The starting design is an antibody Fv, a paired heavy-chain and light-chain variable domain, set against a DUF2384 domain-containing protein from Gammaproteobacteria. The structures here are computed, and every effect on binding is a prediction rather than a measurement.

Target: MSNWDDFAQLCKPCFSDCTFKDELISECGGKEDLAWVVYRHTQDTALEWMRKKVPALGNKTPRKCLGANLNQLKDVLLSFPC

Starting design: VH: QVQLVQSGAEVKKPGESVKVSCKASGYTKFNYYIHWVRQAPGQGLEWMGWIELQNSFAQYNEKFKGRVTITADKSTSTAYMELSSLRSEDTAVYYCARSDNGHYYWGQGTTVTVSS VL: DIQMTQSPSSLSASVGDRVTITCKASQNIYIYVAWYQQKPGKAPKLLISSASTLASGVPSRFSGSGSGTDFTLTISSLQPEDFATYFCQQRLRSYLTFGQGTKVEIK

Computed backbone of the complex, before any changes:
Amino acid sequence: MSNWDDFAQLCKPCFSDCTFKDELISECGGKEDLAWVVYRHTQDTALEWMRKKVPALGNKTPRKCLGANLNQLKDVLLSFPC
Amino acid sequence: QVQLVQSGAEVKKPGESVKVSCKASGYTKFNYYIHWVRQAPGQGLEWMGWIELQNSFAQYNEKFKGRVTITADKSTSTAYMELSSLRSEDTAVYYCARSDNGHYYWGQGTTVTVSS
Amino acid sequence: DIQMTQSPSSLSASVGDRVTITCKASQNIYIYVAWYQQKPGKAPKLLISSASTLASGVPSRFSGSGSGTDFTLTISSLQPEDFATYFCQQRLRSYLTFGQGTKVEIK
């Protein structure tokens, strides 16, 4: 498994409490592992976080990073302070 | 390998300020957060705040709000913690630390002694 | 804020003993706890992350378990170099809170 895959699995326990799972997975382009990690970091603000400019992403939105910049998004998520 | 190297020990008088530096080397391309944690003699660890290095966004422990300022210089990959209006209770070892992908790296610590 | 409470505050044990240290969180933190070893005059060293994940280079005699609010660090066969203070830390939130520490003394 990749470093990302291992980290994403560790985020699943907290995702079980998410009340908007389907919407967040959709915001993440259908990528369940990404939704788990985003929720772990942002909790109830996850949907908002996906749509707002993030300084660590060079002021891109996470949604705009789902294509060619996916690795940049994953790197930012792996570096979170928690 | 990430290394955090802190500035040397400081001896201060009450009412003065201290500024401790933490230089990061061996960075991966997305190492954005440095925590500051202190430990008074014989005491546990106390979180002071963190800074996101690329954009200098900081969050503080409410206990220190108004006395602590955390800043960064990304051109040198250095974070700084400044504590003002020092008291004898601020005598401690001050650590910087960062988290990267579930890994945690600590600086060597900087002893700050506040005495009259 | 999330409080972390360790027990015992200190213990004495012999080389070869099994040592168990516990940590309770004031609220559900799932698996998001780390354990540290700290020797006098040194920075803390990570032993365990995410409740049970052993950090690189840490001997396999160290293990962690638990979820929710109750967490355990176990040293299966205590060695002389394991004399230290051990801390738990919650990692659910971006602020850091630590247990008060458990001092392990070797007879």

Numbering runs sequentially along each chain, without an antibody numbering scheme. The heavy-chain loops cover the target's last helix and tail, from D75 to P81, and also reach its N3 and P55. The light-chain loops lie against target L10 to D17 and R40. Each design is made from, and compared with, the best so far, called the reference.

## Design 1

Q: What does light-chain Y to F at position 32 do?

A: Predicted binding is about the same, and the reference stays. Without its hydroxyl, this CDR-L1 residue loses hydrogen bonds to the backbone of target L10 and C11. It keeps its packing on target R40, though contacts with C14 and P13 fade. Those bonds may only repay the cost of taking a hydroxyl out of water.

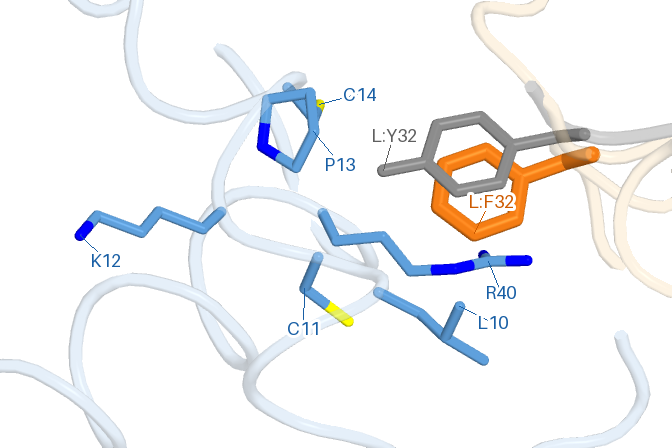
Light-chain Y to F at position 32, with the old side chain gray, the new one orange and target L10 to C14 and R40 blue. Throughout, dashed lines are the polar contacts of just the one model drawn; the text follows the consensus of the predictions, so the two can differ.

## Design 2

Q: Next door, what about light-chain I to K at position 31?

A: The modelled interaction gets much weaker, and the edit is dropped. The isoleucine packs on target P13, whereas the lysine variant has no reliable placement. A flexible, charged side chain may serve that nonpolar contact poorly in this setting.

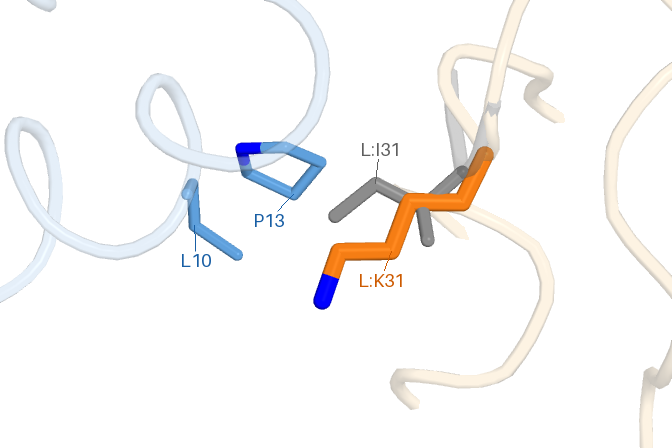
Light-chain I to K at position 31, beside target L10 and P13.

## Design 3

Q: Suppose we combine heavy-chain N to M at position 101 with light-chain I to W at position 31 and Y to F at position 32?

A: This design underperforms badly in silico and is set aside. In the reference, heavy-chain N101 hydrogen-bonds to target N3 and pairs backbones with L78. The variant cannot be placed with confidence. Since the phenylalanine is neutral alone, suspicion falls on the bulkier methionine or tryptophan, perhaps through crowding.

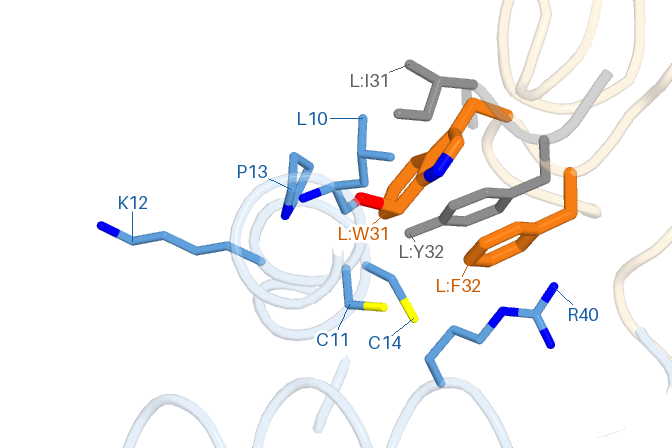
Light-chain Y to F at position 32 and I to W at position 31, near target L10 to C14 and R40.

## Design 4

Q: Does heavy-chain H to R at position 103 matter?

A: It is expected to make little difference, so the reference stands. Although the position belongs to CDR-H3, neither side chain touches the target consistently, which probably explains the indifference.

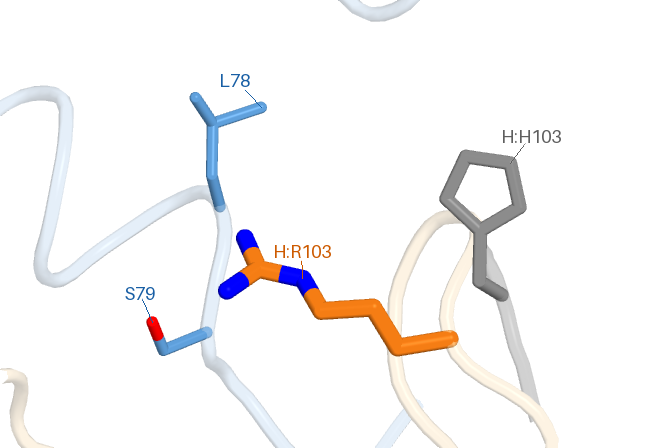
Heavy-chain H to R at position 103, with target L78 and S79.

## Design 5

Q: What follows from heavy-chain N to Y at position 31 and D to Y at position 100, plus light-chain Y to F at position 32?

A: The design is predicted to bind more tightly and becomes the reference, carrying all three edits. Heavy-chain D100 only grazes target L78 and S79, while Y100 packs against them. An aromatic ring plausibly suits a leucine better than a carboxylate does. Heavy-chain position 31 has no lasting contact either way, and light-chain F32 again gives up the tyrosine's hydrogen bonds. Position 100 is the likeliest contributor, but it is not tested alone.

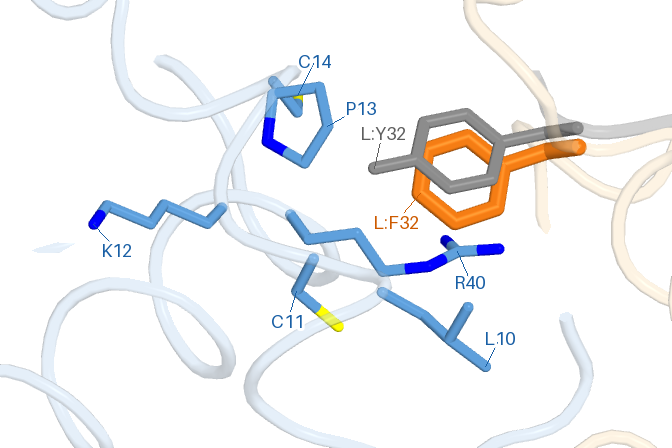
Light-chain Y to F at position 32, facing target L10 to C14 and R40.

## Design 6

Q: How does heavy-chain Y to I at position 32 fare?

A: It is expected to hurt, and is not kept. The CDR-H1 tyrosine rests on target V76 and S79, and the shorter isoleucine makes no stable contact. Heavy-chain N101 also loses its packing on target L78, and light-chain I31 its current contact with L10. Being hydrophobic seems insufficient without the reach.

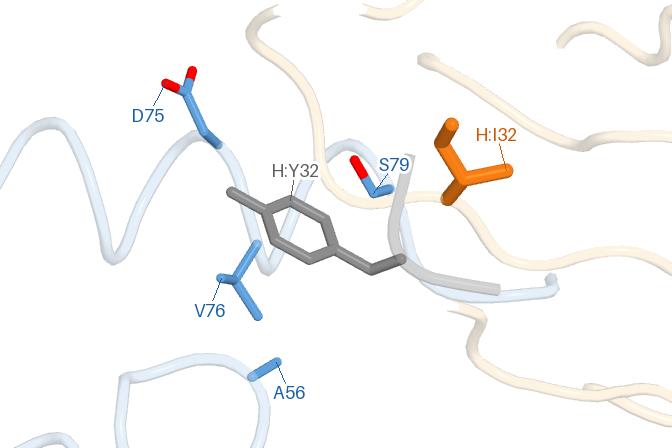
Heavy-chain Y to I at position 32, near target A56, D75, V76 and S79.

## Design 7

Q: Now take heavy-chain Y to H at position 33 and N to V at position 55, with light-chain L to H at position 92. What happens?

A: Predicted binding weakens sharply, and we keep the reference. There, heavy-chain Y33 spans target S79, F80 and P81, heavy-chain N55 touches P55, and the backbone of light-chain L92 bonds to R40. The variant yields no trustworthy pose. A smaller, more polar ring may cover the tail poorly, but the edits cannot be separated.

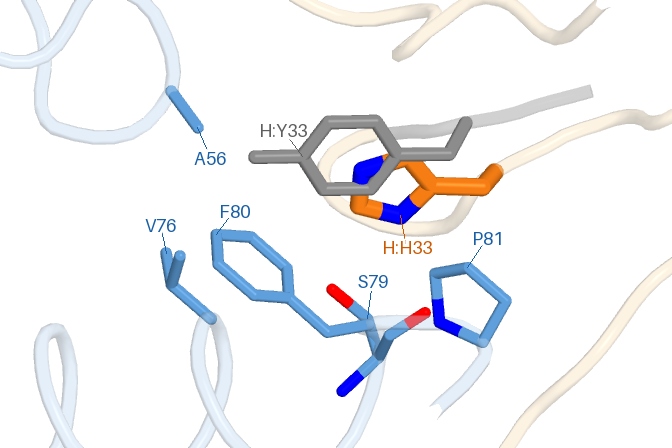
Heavy-chain Y to H at position 33, with target V76 and S79 to P81.

## Design 8

Q: What if heavy-chain Y to D at position 100 joins light-chain I to L at position 31 and L to V at position 92?

A: The design is predicted to bind far more weakly and is discarded, its placement uncertain. It removes the ring lying on target L78 and S79 and reshapes residues that meet L10 and R40. The starting design docks with that same aspartate, so the light-chain edits may well share the cost.

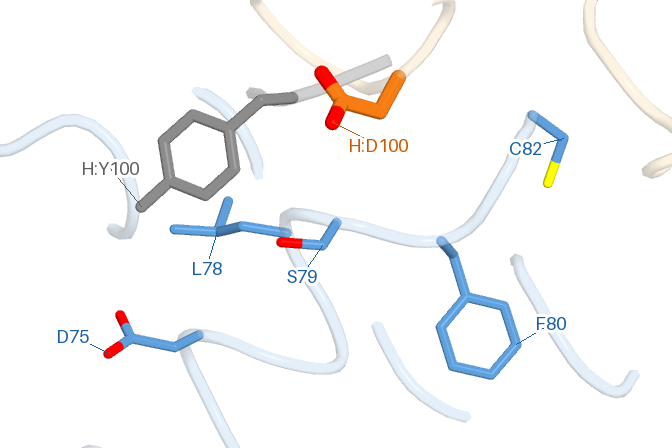
Heavy-chain Y to D at position 100, beside target D75, L78 and S79.

## Design 9

Q: What does heavy-chain H to R at position 103 do in the current reference?

A: The modelled interaction is essentially unchanged, and the edit is left behind. Once more, neither residue engages the target, so the added charge has no evident partner.

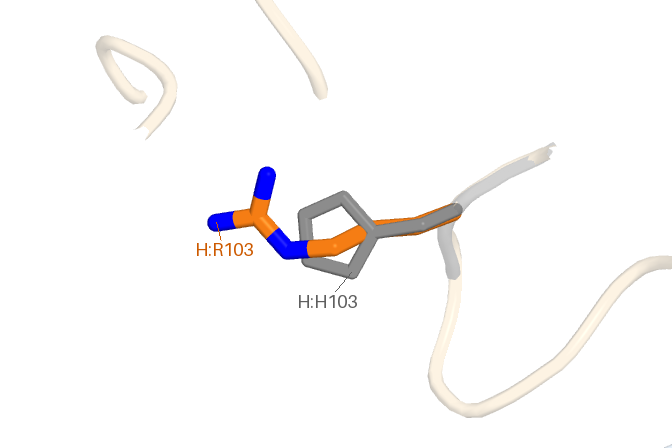
Heavy-chain H to R at position 103, with no target residue near enough to draw.

## Design 10

Q: Consider heavy-chain Y to N at position 100, with light-chain Y to W at position 30 and F to N at position 32. What do you expect?

A: Together they are expected to hurt severely, and none is kept. Asparagines replace the rings on target L78 and R40, while tryptophan removes the hydroxyl that bonds to target D17. No dependable pose emerges. Lost packing and a lost hydrogen bond are both plausible causes.

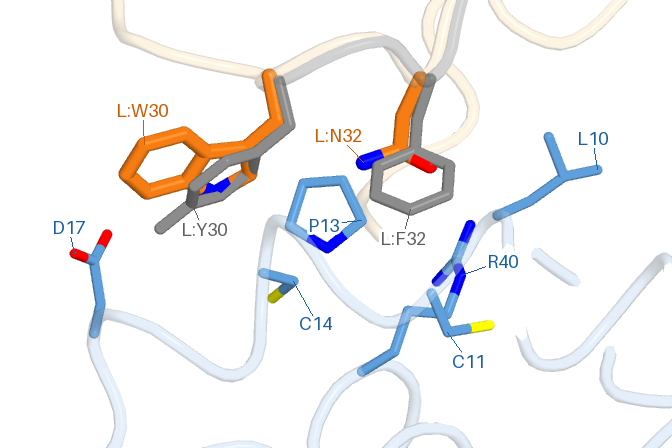
Light-chain Y to W at position 30 and F to N at position 32, laid onto the earlier design's pose near target C14, D17 and R40.

## Design 11

Q: And heavy-chain S to D at position 99?

A: This single edit underperforms by a wide margin in silico, so serine stays. It hydrogen-bonds to the backbone of target F80, whereas the aspartate variant finds no convincing position. Aspartate is larger, charged and unable to donate a side-chain hydrogen bond, all likely drawbacks so close to the target's backbone.

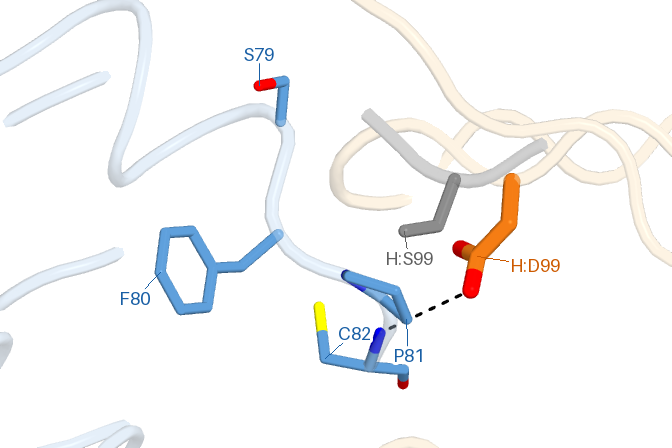
Heavy-chain S to D at position 99, beside target S79 to C82.

## Design 12

Q: Within heavy-chain CDR-H1, what comes of F to Y at position 30, Y to P at position 32 and Y to V at position 33?

A: The modelled interaction gets far weaker, and the reference holds. Heavy-chain Y30 gains a hydrogen bond to target D75 and touches Q72, but loses a backbone bond to S79. Heavy-chain P32 leaves target V76 and S79, and heavy-chain V33 keeps only P81. The new bond apparently cannot make up for the missing rings, and proline may also distort the loop.

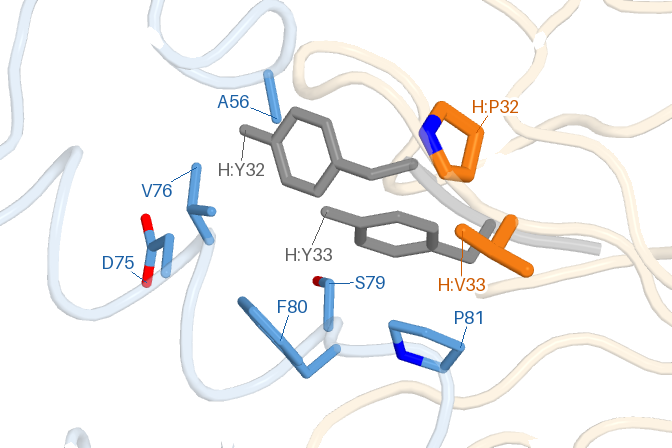
Heavy-chain Y to V at position 33 and Y to P at position 32, near target V76 and S79 to P81.

## Design 13

Q: What is the effect of light-chain S to G at position 50?

A: The design is predicted to bind more weakly and is not adopted. The CDR-L2 serine packs on target L10, which glycine hardly reaches. Light-chain neighbors pick up contacts with target C11 and P13, while heavy-chain H35 loses its bond to the backbone of P81. Even a small side chain seems to help seat this interface.

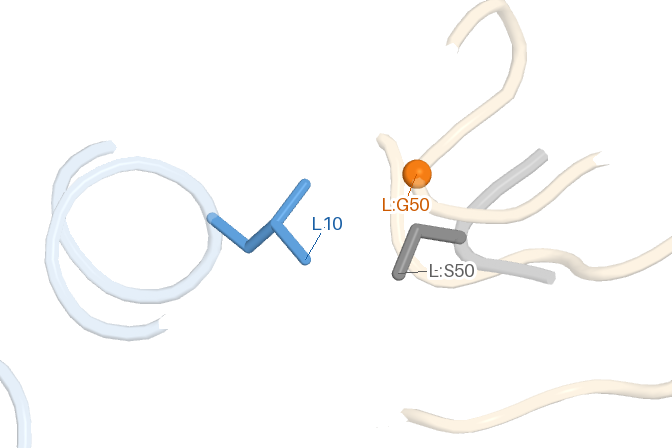
Light-chain S to G at position 50, next to target L10.

## Design 14

Q: How about light-chain I to D at position 31?

A: In silico it underperforms heavily, and isoleucine remains. That residue packs on target L10 in the reference, while the aspartate variant has no clear pose. A short carboxylate is probably a poor neighbor for leucine.

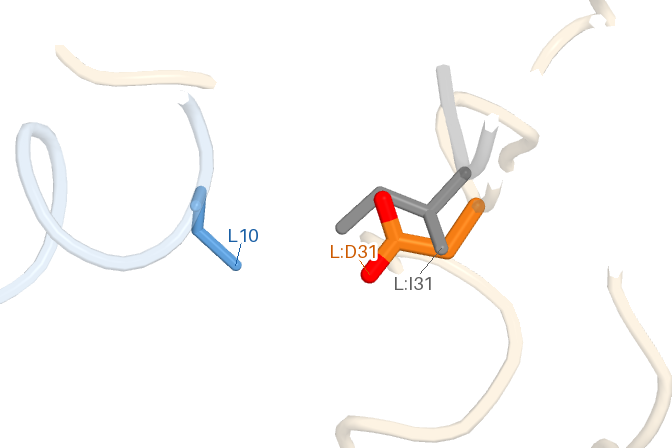
Light-chain I to D at position 31, next to target L10.

## Design 15

Q: In CDR-L3, what does light-chain R to F at position 91 bring?

A: The modelled interaction gets stronger, making this the reference. The backbone hydrogen bond to target R40 survives, and the ring adds packing on C82. Light-chain F32 gains target C11, though heavy-chain Y104 loses a bond to the backbone of P81. The gain plausibly comes from nonpolar packing and from removing a positive charge near the target's arginine.

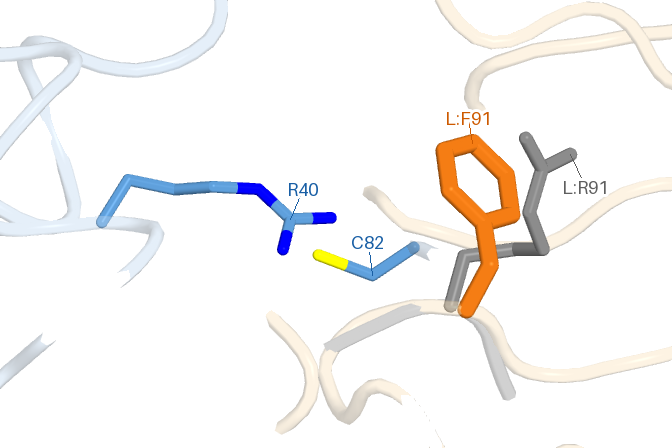
Light-chain R to F at position 91, with target R40 and C82.

## Design 16

Q: Where do heavy-chain N to G at position 55 and Y to D at position 104, plus light-chain F to N at position 32, take us?

A: They are expected to hurt greatly and are dropped. The original side chains touch target P55, brush P81 and C82, and pack on C11 and R40, respectively. The variant cannot be docked reliably. As in design 10, light-chain N32 accompanies a steep predicted loss, which suggests the ring matters without proving it.

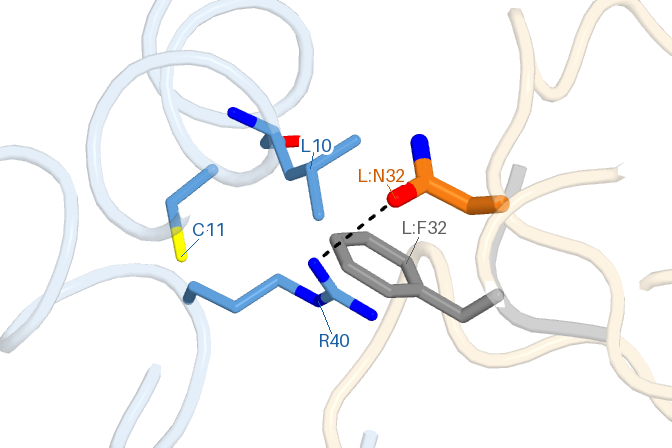
Light-chain F to N at position 32, near target L10, C11 and R40.

## Design 17

Q: What results from heavy-chain N to A at position 101, with light-chain I to K at position 31 and L to F at position 92?

A: This design outperforms the reference in silico, and all three edits are kept. Heavy-chain A101 preserves the packing on target N3 and L78 and the backbone bond to L78. Light-chain F92 likewise keeps the backbone bond to target R40. Light-chain K31 scarcely meets target L10, but light-chain F91 now packs there and F32 gains target C14. Meanwhile, heavy-chain H35 loses its bond to target P81, and Y100 its packing on S79.

The same lysine is predicted to hurt badly in design 2, so its effect appears to depend on context. Perhaps the neighboring rings now do the packing, but the contacts do not settle which edit helps.

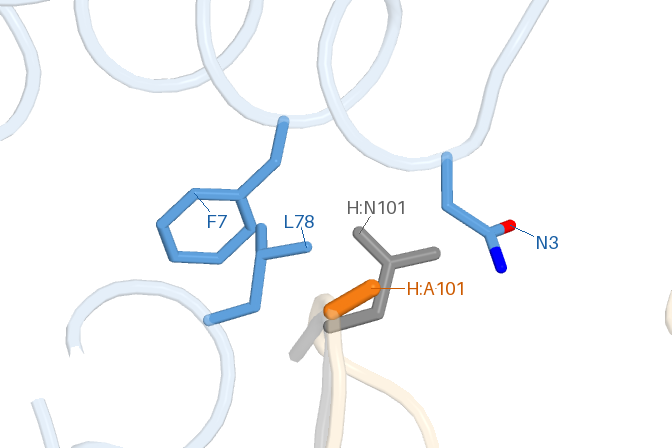
Heavy-chain N to A at position 101, among target N3, F7 and L78.

## What the target wants

Design 17 is the best overall, with a confidently modelled interface and much tighter predicted binding than the start. It carries heavy-chain Y31, Y100 and A101, and light-chain K31, F32, F91 and F92.

Final design: VH: QVQLVQSGAEVKKPGESVKVSCKASGYTKFYYYIHWVRQAPGQGLEWMGWIELQNSFAQYNEKFKGRVTITADKSTSTAYMELSSLRSEDTAVYYCARSYAGHYYWGQGTTVTVSS VL: DIQMTQSPSSLSASVGDRVTITCKASQNIYKFVAWYQQKPGKAPKLLISSASTLASGVPSRFSGSGSGTDFTLTISSLQPEDFATYFCQQFFRSYLTFGQGTKVEIK

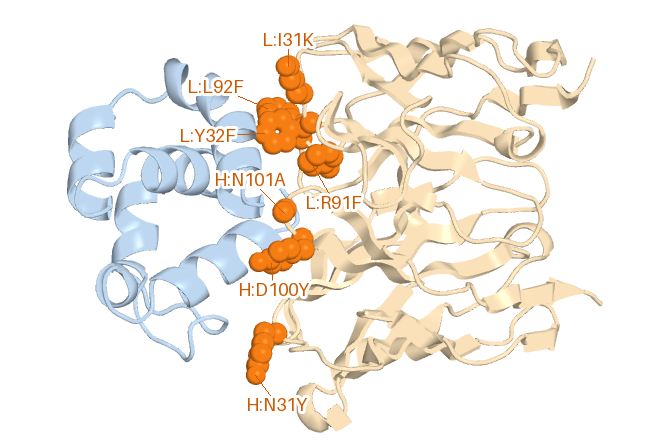
The whole final complex, with the target pale blue, the binder pale orange and side chains that differ from the start as orange spheres.

Over the target's last helix and tail, the predictions favor aromatic rings: heavy-chain Y32 on V76 and S79, Y33 and W50 around P81, and Y100 on L78, here also hydrogen-bonded to D75. Between them, small residues suit the close approach to the target's backbone, with serine at heavy-chain 99 and alanine accepted at 101.

Around target L10, C11, C14 and R40, they favor a ring at light-chain 32, either F or Y, and phenylalanine at light-chain 91. Light-chain Y30 supplies a hydrogen bond to target D17, light-chain S50 rests on L10, and the backbones of light-chain 91 and 92 hold R40.

They disfavor shrinking the contacting rings, removing the side chain at light-chain 50, and placing aspartate at heavy-chain 99 or light-chain 31. Lysine at light-chain 31 is favorable only as part of the final combination, and arginine at heavy-chain 103 offers no predicted gain.